# Fitting a nanobody to a STAS domain

A glutamine sits in a loop of the target, flanked by charged residues, at the edge of a site otherwise rich in leucine, valine and alanine. The target is a STAS domain-containing protein from Oscillospiraceae, and the binder is a 124-residue nanobody. All structures here are computed, as is every verdict on whether a change helps or harms binding; nothing is measured.

Target sequence: MINVELDSKKKAVKVTASGMLKADEVNSYLNELQEIVKKIDPSQYALIIDAREQKAIAPDALPCLEKALKLYTEIPFAKRFSVVLESAVAMQQVKRVGKDEVDQFIMVTSVEEVYKNL

Starting nanobody: DVQLVESGGGLVQPGGSLRLSCAYSGSTYGILLLDWYRQAPGKERELVAGIKTSLITGADSTNYADSVKGRFTISRDSAKNTVYLQMNSLKPEDTAVYYCNAFGLFLLAFESYWGQGTQVTVSS

In silico complex, binder last:
Amino acid sequence: MINVELDSKKKAVKVTASGMLKADEVNSYLNELQEIVKKIDPSQYALIIDAREQKAIAPDALPCLEKALKLYTEIPFAKRFSVVLESAVAMQQVKRVGKDEVDQFIMVTSVEEVYKNL
Amino acid sequence: DVQLVESGGGLVQPGGSLRLSCAYSGSTYGILLLDWYRQAPGKERELVAGIKTSLITGADSTNYADSVKGRFTISRDSAKNTVYLQMNSLKPEDTAVYYCNAFGLFLLAFESYWGQGTQVTVSS
């Protein structure tokens, strides 16, 4: 399940993902995100990705997720945050993946931490 | 969920060899890192060897801790959903619990899956 929430008061677009992700869910989410971005000036908004409860990806969803990563970096958000599990190993694994898209994200361990830094 | 089961640990003399196996199962698509970590008593868990899959090309590359380069080899058999660590020229310093780990990156979600570990003891 993927959920997109626009918070105009905090100037944030929050994406929450949980469980197994299927291609149709990812595609539907990408369309919804693009519609939300049309309604705002993304340069005044933070993107928050919270997928700590995600469990797995269906095989046909992988190309859709690559598309999602590119879209996140192409939309000129003011800041991009990824909410990660509190783990030194997980943080090292993120850095070791070594994608330019990942390097544009600020890693935090809670949504409260994001809002303290807006 | 991804499930990982390590095997092949045991007691071996210095200079000996062991081959560790990690069978992984469940929702294994989208795994970008398949790694071996180890933890000696009183120390933090450390990366020993890893296989990284490129998001762009799908090609695998390997990396090793400096302390094991030239002695250990990581490999995988995708048909068997198994990752291996060939450990040669073992030293007492290699004594640790060895853990298999799978890491996926989805929507920048970060999920590590751990095995329960297998003990490797290098002793006379």

Residues are numbered sequentially along each chain, not by an antibody scheme. Each design is made from the working design, the best so far, and compared with it. At first this is the starting nanobody, which has no reliable placement on the target.

## The binder's CDR loops

Problem: G30P/L33I in CDR1 and L107E in CDR3 replace binder residues with no established contacts. Is this design predicted to be a stronger binder or a weaker one?

Solution: A weaker one, so it is dropped. It also lacks a reliable placement. Proline restricts the backbone and glutamate adds charge, but neither can be singled out.

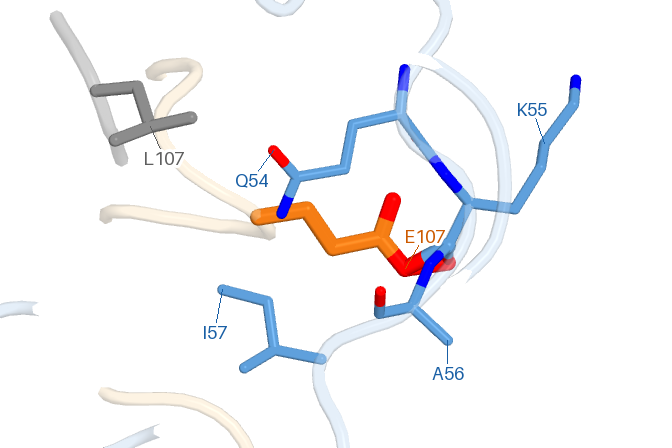
L107E near target Gln54 to Ile57, with the old binder laid onto the new pose, the old side chain gray, the new one orange and target residues blue. Only one of the repeated predictions is pictured each time, with dashes for its possible hydrogen bonds; the text goes by what most predictions agree on, which may be fewer bonds.

Problem: Binder Leu108, in CDR3, has no known partner. Would L108I be expected to loosen the grip?

Solution: No, the predicted grip stays about the same, and leucine is kept. Ile108 packs against target Ala17, Tyr29 and Ile49. These apolar surfaces probably suit either isomer.

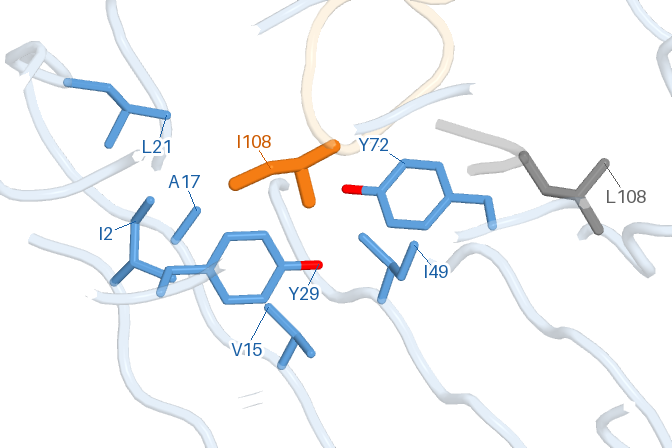
L108I among target Ala17, Tyr29 and Ile49, with the old binder laid onto the new pose.

Problem: D35W in CDR1 joins F106M/A109V in CDR3, all at positions without dependable contacts. How does this design bind in the model?

Solution: More weakly, and it is set aside. No trustworthy pose emerges to show whether the lost charge, the added bulk at 35 and 109, or the methionine is responsible.

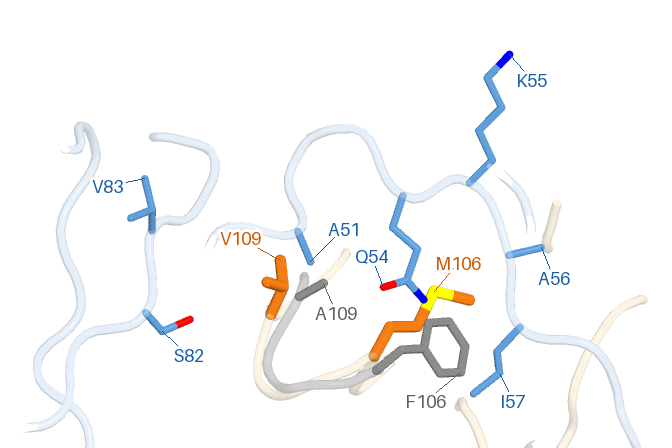
F106M and A109V near target Ala51, Gln54 and Ile57.

Problem: D35Y/G50W/A109S enlarges one still unplaced residue in each CDR. By the best estimate, does it strengthen, weaken or preserve binding?

Solution: It weakens predicted binding and is discarded. The pose remains uncertain. Like the previous design, it replaces binder Asp35 with an aromatic and enlarges Ala109, so both moves are suspect but untested alone.

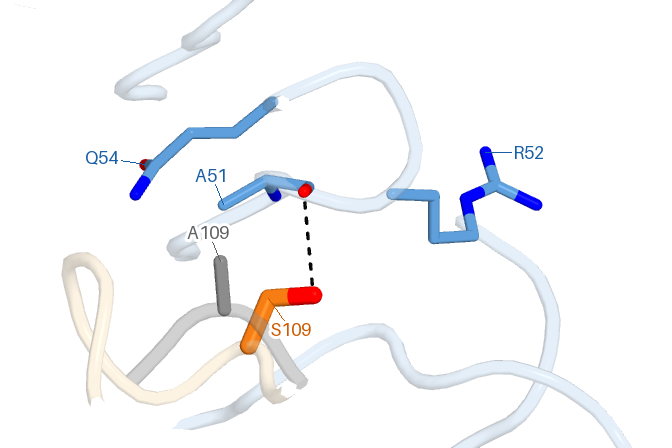
A109S beside target Ala51, Arg52 and Gln54.

Problem: F103H alters a CDR3 ring whose partners are unknown. Does it make a stronger or a weaker predicted binder?

Solution: A weaker one, so phenylalanine stays. Histidine is smaller and more polar, which may suit an apolar site poorly, though there is no firm pose to confirm this.

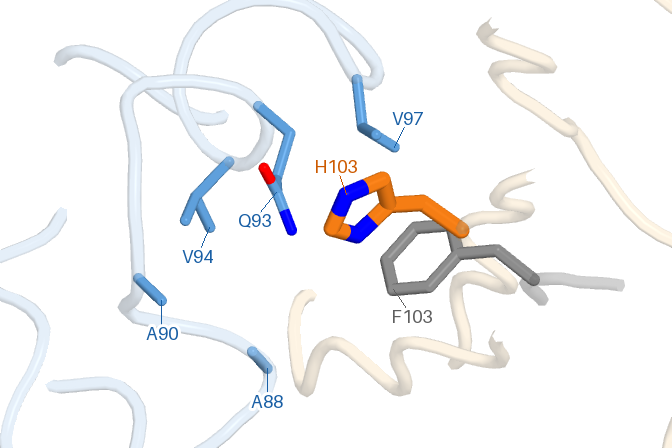
F103H near target Ala90, Gln93, Val94 and Val97.

Problem: Y29F in CDR1 accompanies G104K/F106L in CDR3, again with no earlier contacts to go on. Would the modelled grip loosen?

Solution: No, it holds about level, and the changes are not kept. Binder Phe29 and Lys104 find no lasting partner, while Leu106 only grazes target Gln54 and Leu65. Such sparse contact may be why little changes.

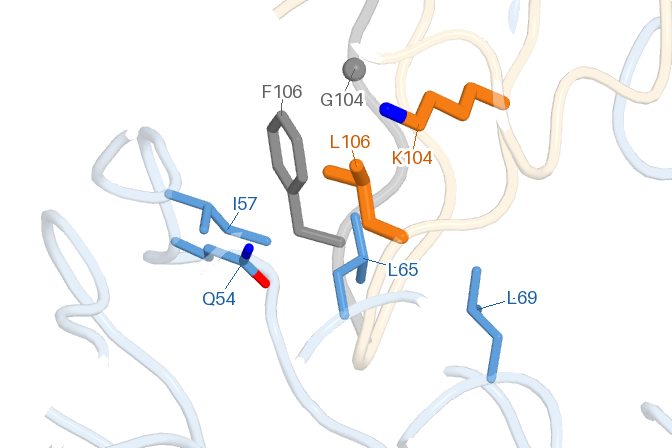
F106L and G104K with target Gln54, Ile57, Leu65 and Leu69.

Problem: L105A trims a CDR3 leucine that has no defined contact. How is the design expected to bind?

Solution: Much as the working design does, so that one stands. The placement is still unresolved, and the leucine apparently contributes little that alanine cannot.

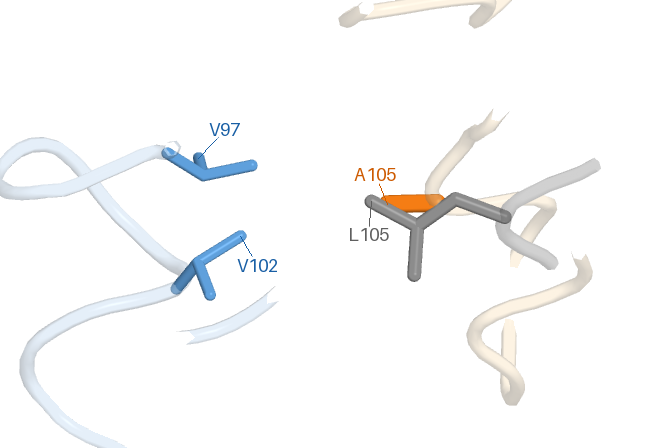
L105A near target Val97 and Val102.

## Between the target's glutamine loop and its helices

Problem: L105F/F106L/L107Y rearranges the rings on three consecutive CDR3 residues, none yet reliably placed. Is binding estimated to strengthen, weaken or hold?

Solution: It strengthens, by this estimate, and this becomes the working design. Binder Phe105 packs against target Leu65, Leu69 and Tyr72. Tyr107 lies on the target loop at Gln54, Ala56 and Ile57, and Leu106 brushes target Ile57 and Leu65. The rings plausibly give CDR3 broad footholds on both helix and loop, though the credit belongs to the three changes together.

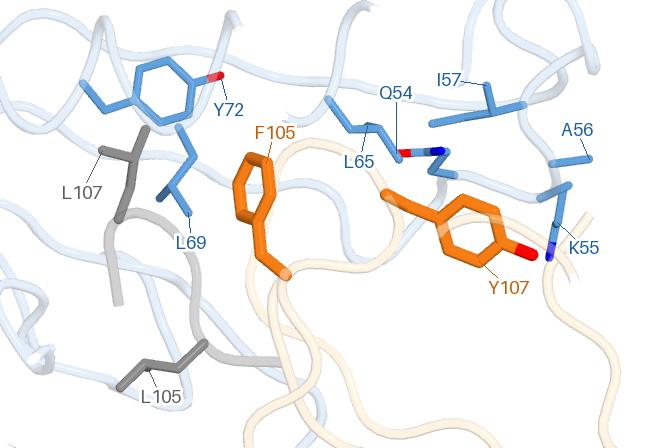
L107Y and L105F with target Gln54, Ile57, Leu65, Leu69 and Tyr72, the old binder laid onto the new pose.

Problem: Binder Tyr29, in CDR1, rests against target Glu66. Is Y29K predicted to bind more strongly or more weakly?

Solution: More weakly, so tyrosine stays. Lys29 makes no steady contact, despite its charge being opposite to the glutamate's. Binder Lys52 gains target Glu101, but Phe105 loses target Leu65 and Tyr107 loses target Ala56. The ring probably offers a packing surface that a flexible lysine cannot.

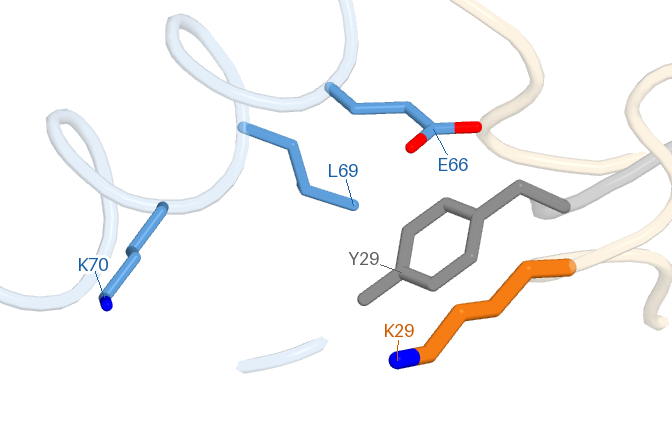
Y29K near target Glu66, Leu69 and Lys70.

Problem: Binder Ala109, in CDR3, lightly touches target Ile49, Ala51 and Ser82. Would A109G loosen the computed grip?

Solution: No, the computed grip tightens, and the change is carried forward. Gly109 has the same faint contacts, but its neighbors gain. Binder Leu108 packs on target Ala17 and forms a backbone hydrogen bond to target Gln54, while Glu111 packs on target Leu85. Losing the methyl group likely gives the loop room or freedom to settle. The earlier setbacks with valine and serine fit this idea, although those came with other changes.

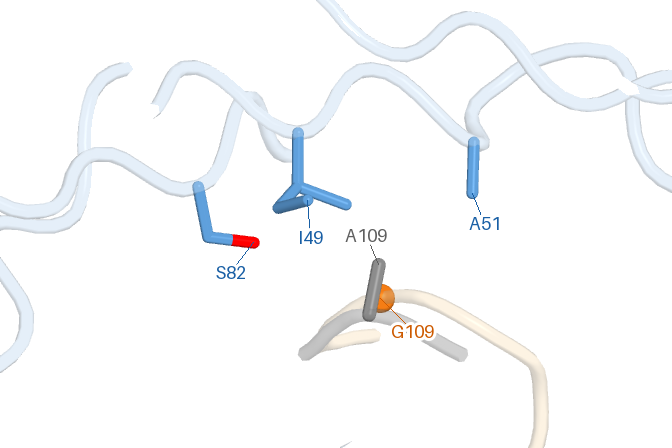
A109G beside target Ile49, Ala51 and Ser82.

## The polar edges of the site

Problem: In CDR1, binder Leu32 packs on target Val97. In CDR3, Gly104 has no steady partner, and Glu111 packs on target Leu85 and hydrogen-bonds to its backbone. How does L32A/G104K/E111R bind in the model?

Solution: More tightly, and it becomes the working design. Ala32 still meets target Val97, Lys104 has no stable contact, and Arg111 packs on target Lys55 despite their like charges. The pose shifts: binder Leu55 gains packing and a backbone hydrogen bond with target Glu101, Tyr29 trades target Glu66 and Leu69 for Leu62, and Leu47 leaves target Arg96. The gain may come from this overall reseating, and no single change can claim it.

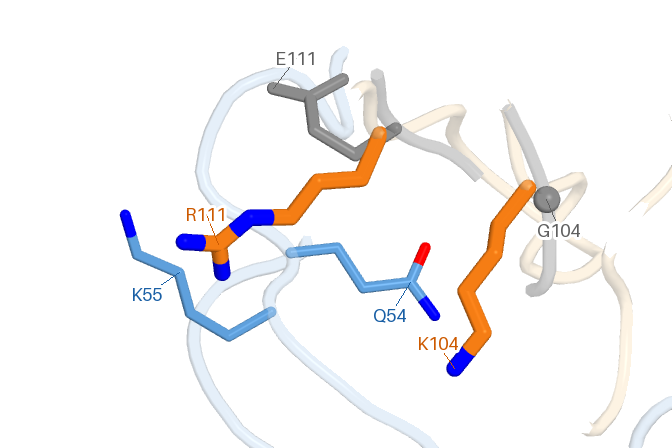
E111R and G104K near target Gln54 and Lys55, with the old binder laid onto the new pose.

Problem: Binder Tyr107 now packs on target Leu65, Glu66 and Leu69. Is Y107F, which removes only its hydroxyl, estimated to strengthen, weaken or preserve binding?

Solution: It weakens predicted binding greatly, and tyrosine stays. Phe107 moves to target Val26, Tyr29, Ile57 and Ala68, keeping Leu65. Binder Phe105 gains target Leu65 but loses Glu101 and Val102, and binder Leu55 also leaves Glu101. The hydroxyl probably holds the ring near the polar Glu66; without it, the ring may slip into a greasier spot and disturb its neighbors.

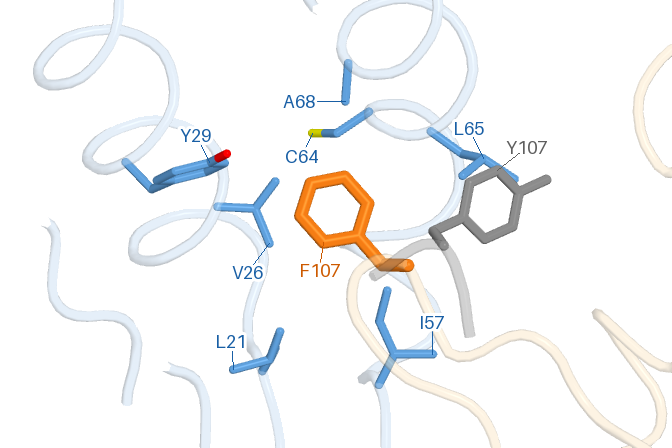
Y107F among target Val26, Tyr29, Ile57, Leu65 and Ala68.

Problem: Binder Ser112, late in CDR3, just reaches target Gln93. Does S112N give a stronger or a weaker predicted binder?

Solution: A stronger one, and it is adopted. Asn112 hydrogen-bonds to Gln93, probably because its amide reaches farther than serine's hydroxyl. Elsewhere, binder Tyr29 moves from target Leu62 to Pro59, Leu47 regains target Arg96, and Lys52 replaces Ala32 against target Val97 while losing a salt bridge to target Asp100.

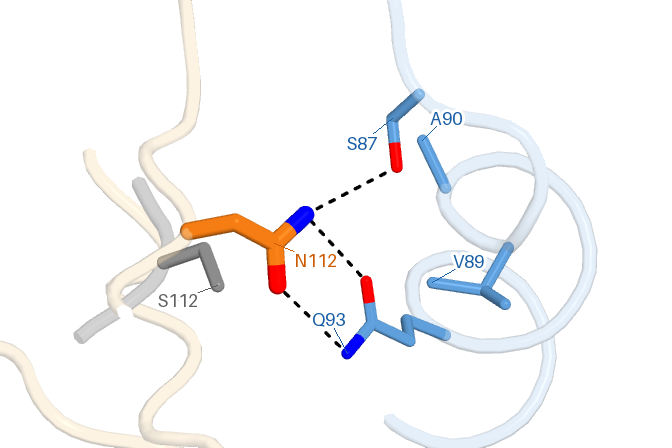
S112N with target Ser87, Val89, Ala90 and Gln93.

## Helix, strand and loop contacts

Problem: Binder Leu33 (CDR1) packs on target Gln93, Arg96 and Val97. Lys52 (CDR2) touches that valine and hydrogen-bonds to the Arg96 backbone, while Leu108 (CDR3) packs on target Ala17 and Ile49. Would L33E/K52I/L108V be expected to loosen the grip?

Solution: Yes, the predicted grip loosens sharply, and the design is rejected. It no longer has a credible pose. Glutamate puts charge into a packed position, isoleucine lacks a side-chain hydrogen-bond donor, and valine has less reach than leucine. Any of these could contribute.

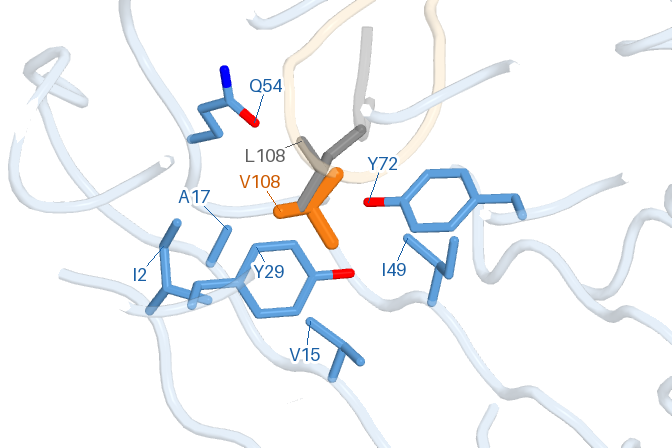
L108V near target Val15, Ala17, Tyr29 and Ile49.

Problem: Binder Ile56, in CDR2, packs on target Glu66. How does I56V bind in the model?

Solution: About as well, so isoleucine is retained. Val56 skims target Leu62, Glu66 and Lys99, and binder Tyr107 picks up Lys99. The missing carbon seems to matter little here.

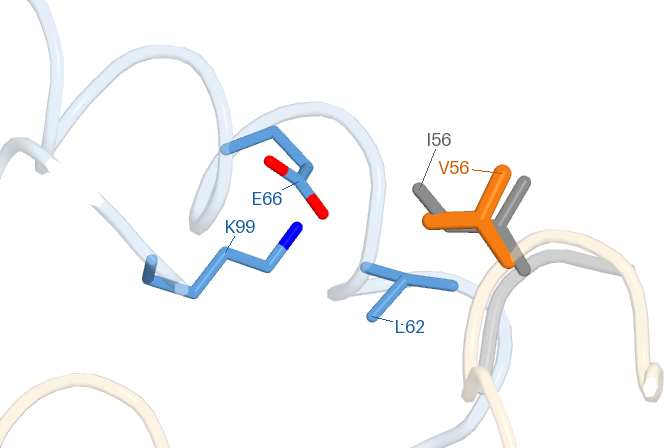
I56V with target Leu62, Glu66 and Lys99.

Problem: Binder Lys104, in CDR3, makes only slight contact with target Lys55. Is the charge reversal K104D estimated to strengthen, weaken or preserve binding?

Solution: It weakens binding severely, by this estimate, and lysine stays. Asp104 forms no salt bridge or other lasting contact. Binder Leu106 loses its packing and backbone hydrogen bond with target Gln54, and Tyr29 leaves target Pro59. New packing by binder Phe103, Leu106 and Tyr107 does not compensate. Position 104's own contacts do not explain the loss; aspartate may instead alter the shape of CDR3.

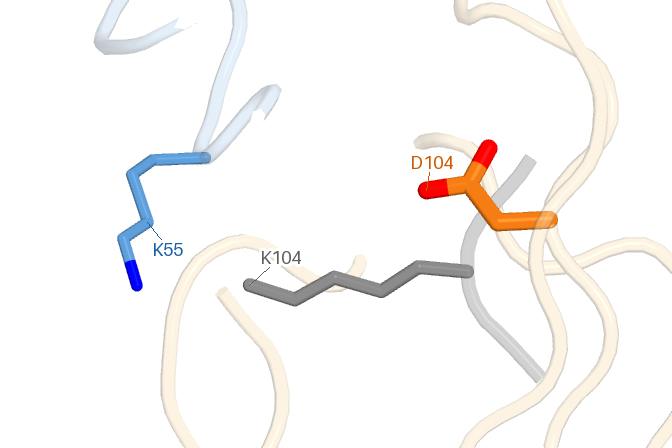
K104D near target Lys55.

## The whole interface

The best design overall is the one completed by S112N, carrying L32A/G104K/L105F/F106L/L107Y/A109G/E111R/S112N. It is predicted to bind far better than the starting nanobody, with a confidently modelled interface.

Final nanobody: DVQLVESGGGLVQPGGSLRLSCAYSGSTYGIALLDWYRQAPGKERELVAGIKTSLITGADSTNYADSVKGRFTISRDSAKNTVYLQMNSLKPEDTAVYYCNAFKFLYLGFRNYWGQGTQVTVSS

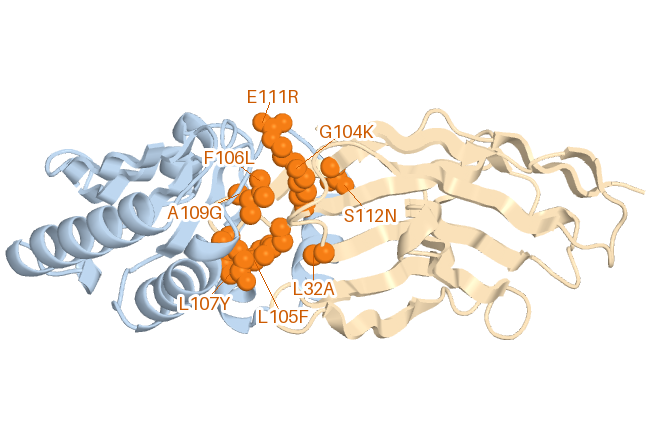
The final complex, with the target pale blue, the binder pale orange and side chains that differ from the start as orange spheres.

The predictions favor a CDR3 that covers the target's apolar surface with large hydrophobic side chains. Binder Phe103 lies on target Gln93, Val94 and Val97, and Phe105 on Leu69, Val97, Lys99 and Val102. Leu108 reaches the target strands at Ala17 and Ile49, and Phe110 covers target Val84, Ala90, Val94 and Met107. Position 107 favors tyrosine, which packs on target Ile57, Leu62, Leu65 and Leu69 and hydrogen-bonds to Glu66.

At the edges, the models favor well-placed polar groups. Target Gln54 forms backbone hydrogen bonds with binder Leu106, Gly109 and Arg111, and glycine is preferred to alanine at 109. Target Gln93 pairs with the amides of binder Asn101 and Asn112. Target Arg96 takes a salt bridge from binder Asp35, a hydrogen bond to its backbone from Lys52, and packing from Leu33 and Leu47. Binder Tyr29 covers target Ile57 and Pro59, while framework Tyr37 and Trp114 pack on target Val89.

The predictions argue most strongly against phenylalanine at binder position 107, aspartate at 104 and the combination L33E/K52I/L108V, and also against histidine at 103 and lysine at 29. An opposite charge nearby is not enough to justify a change: at both 29 and 104, the expected salt bridge never forms in the model.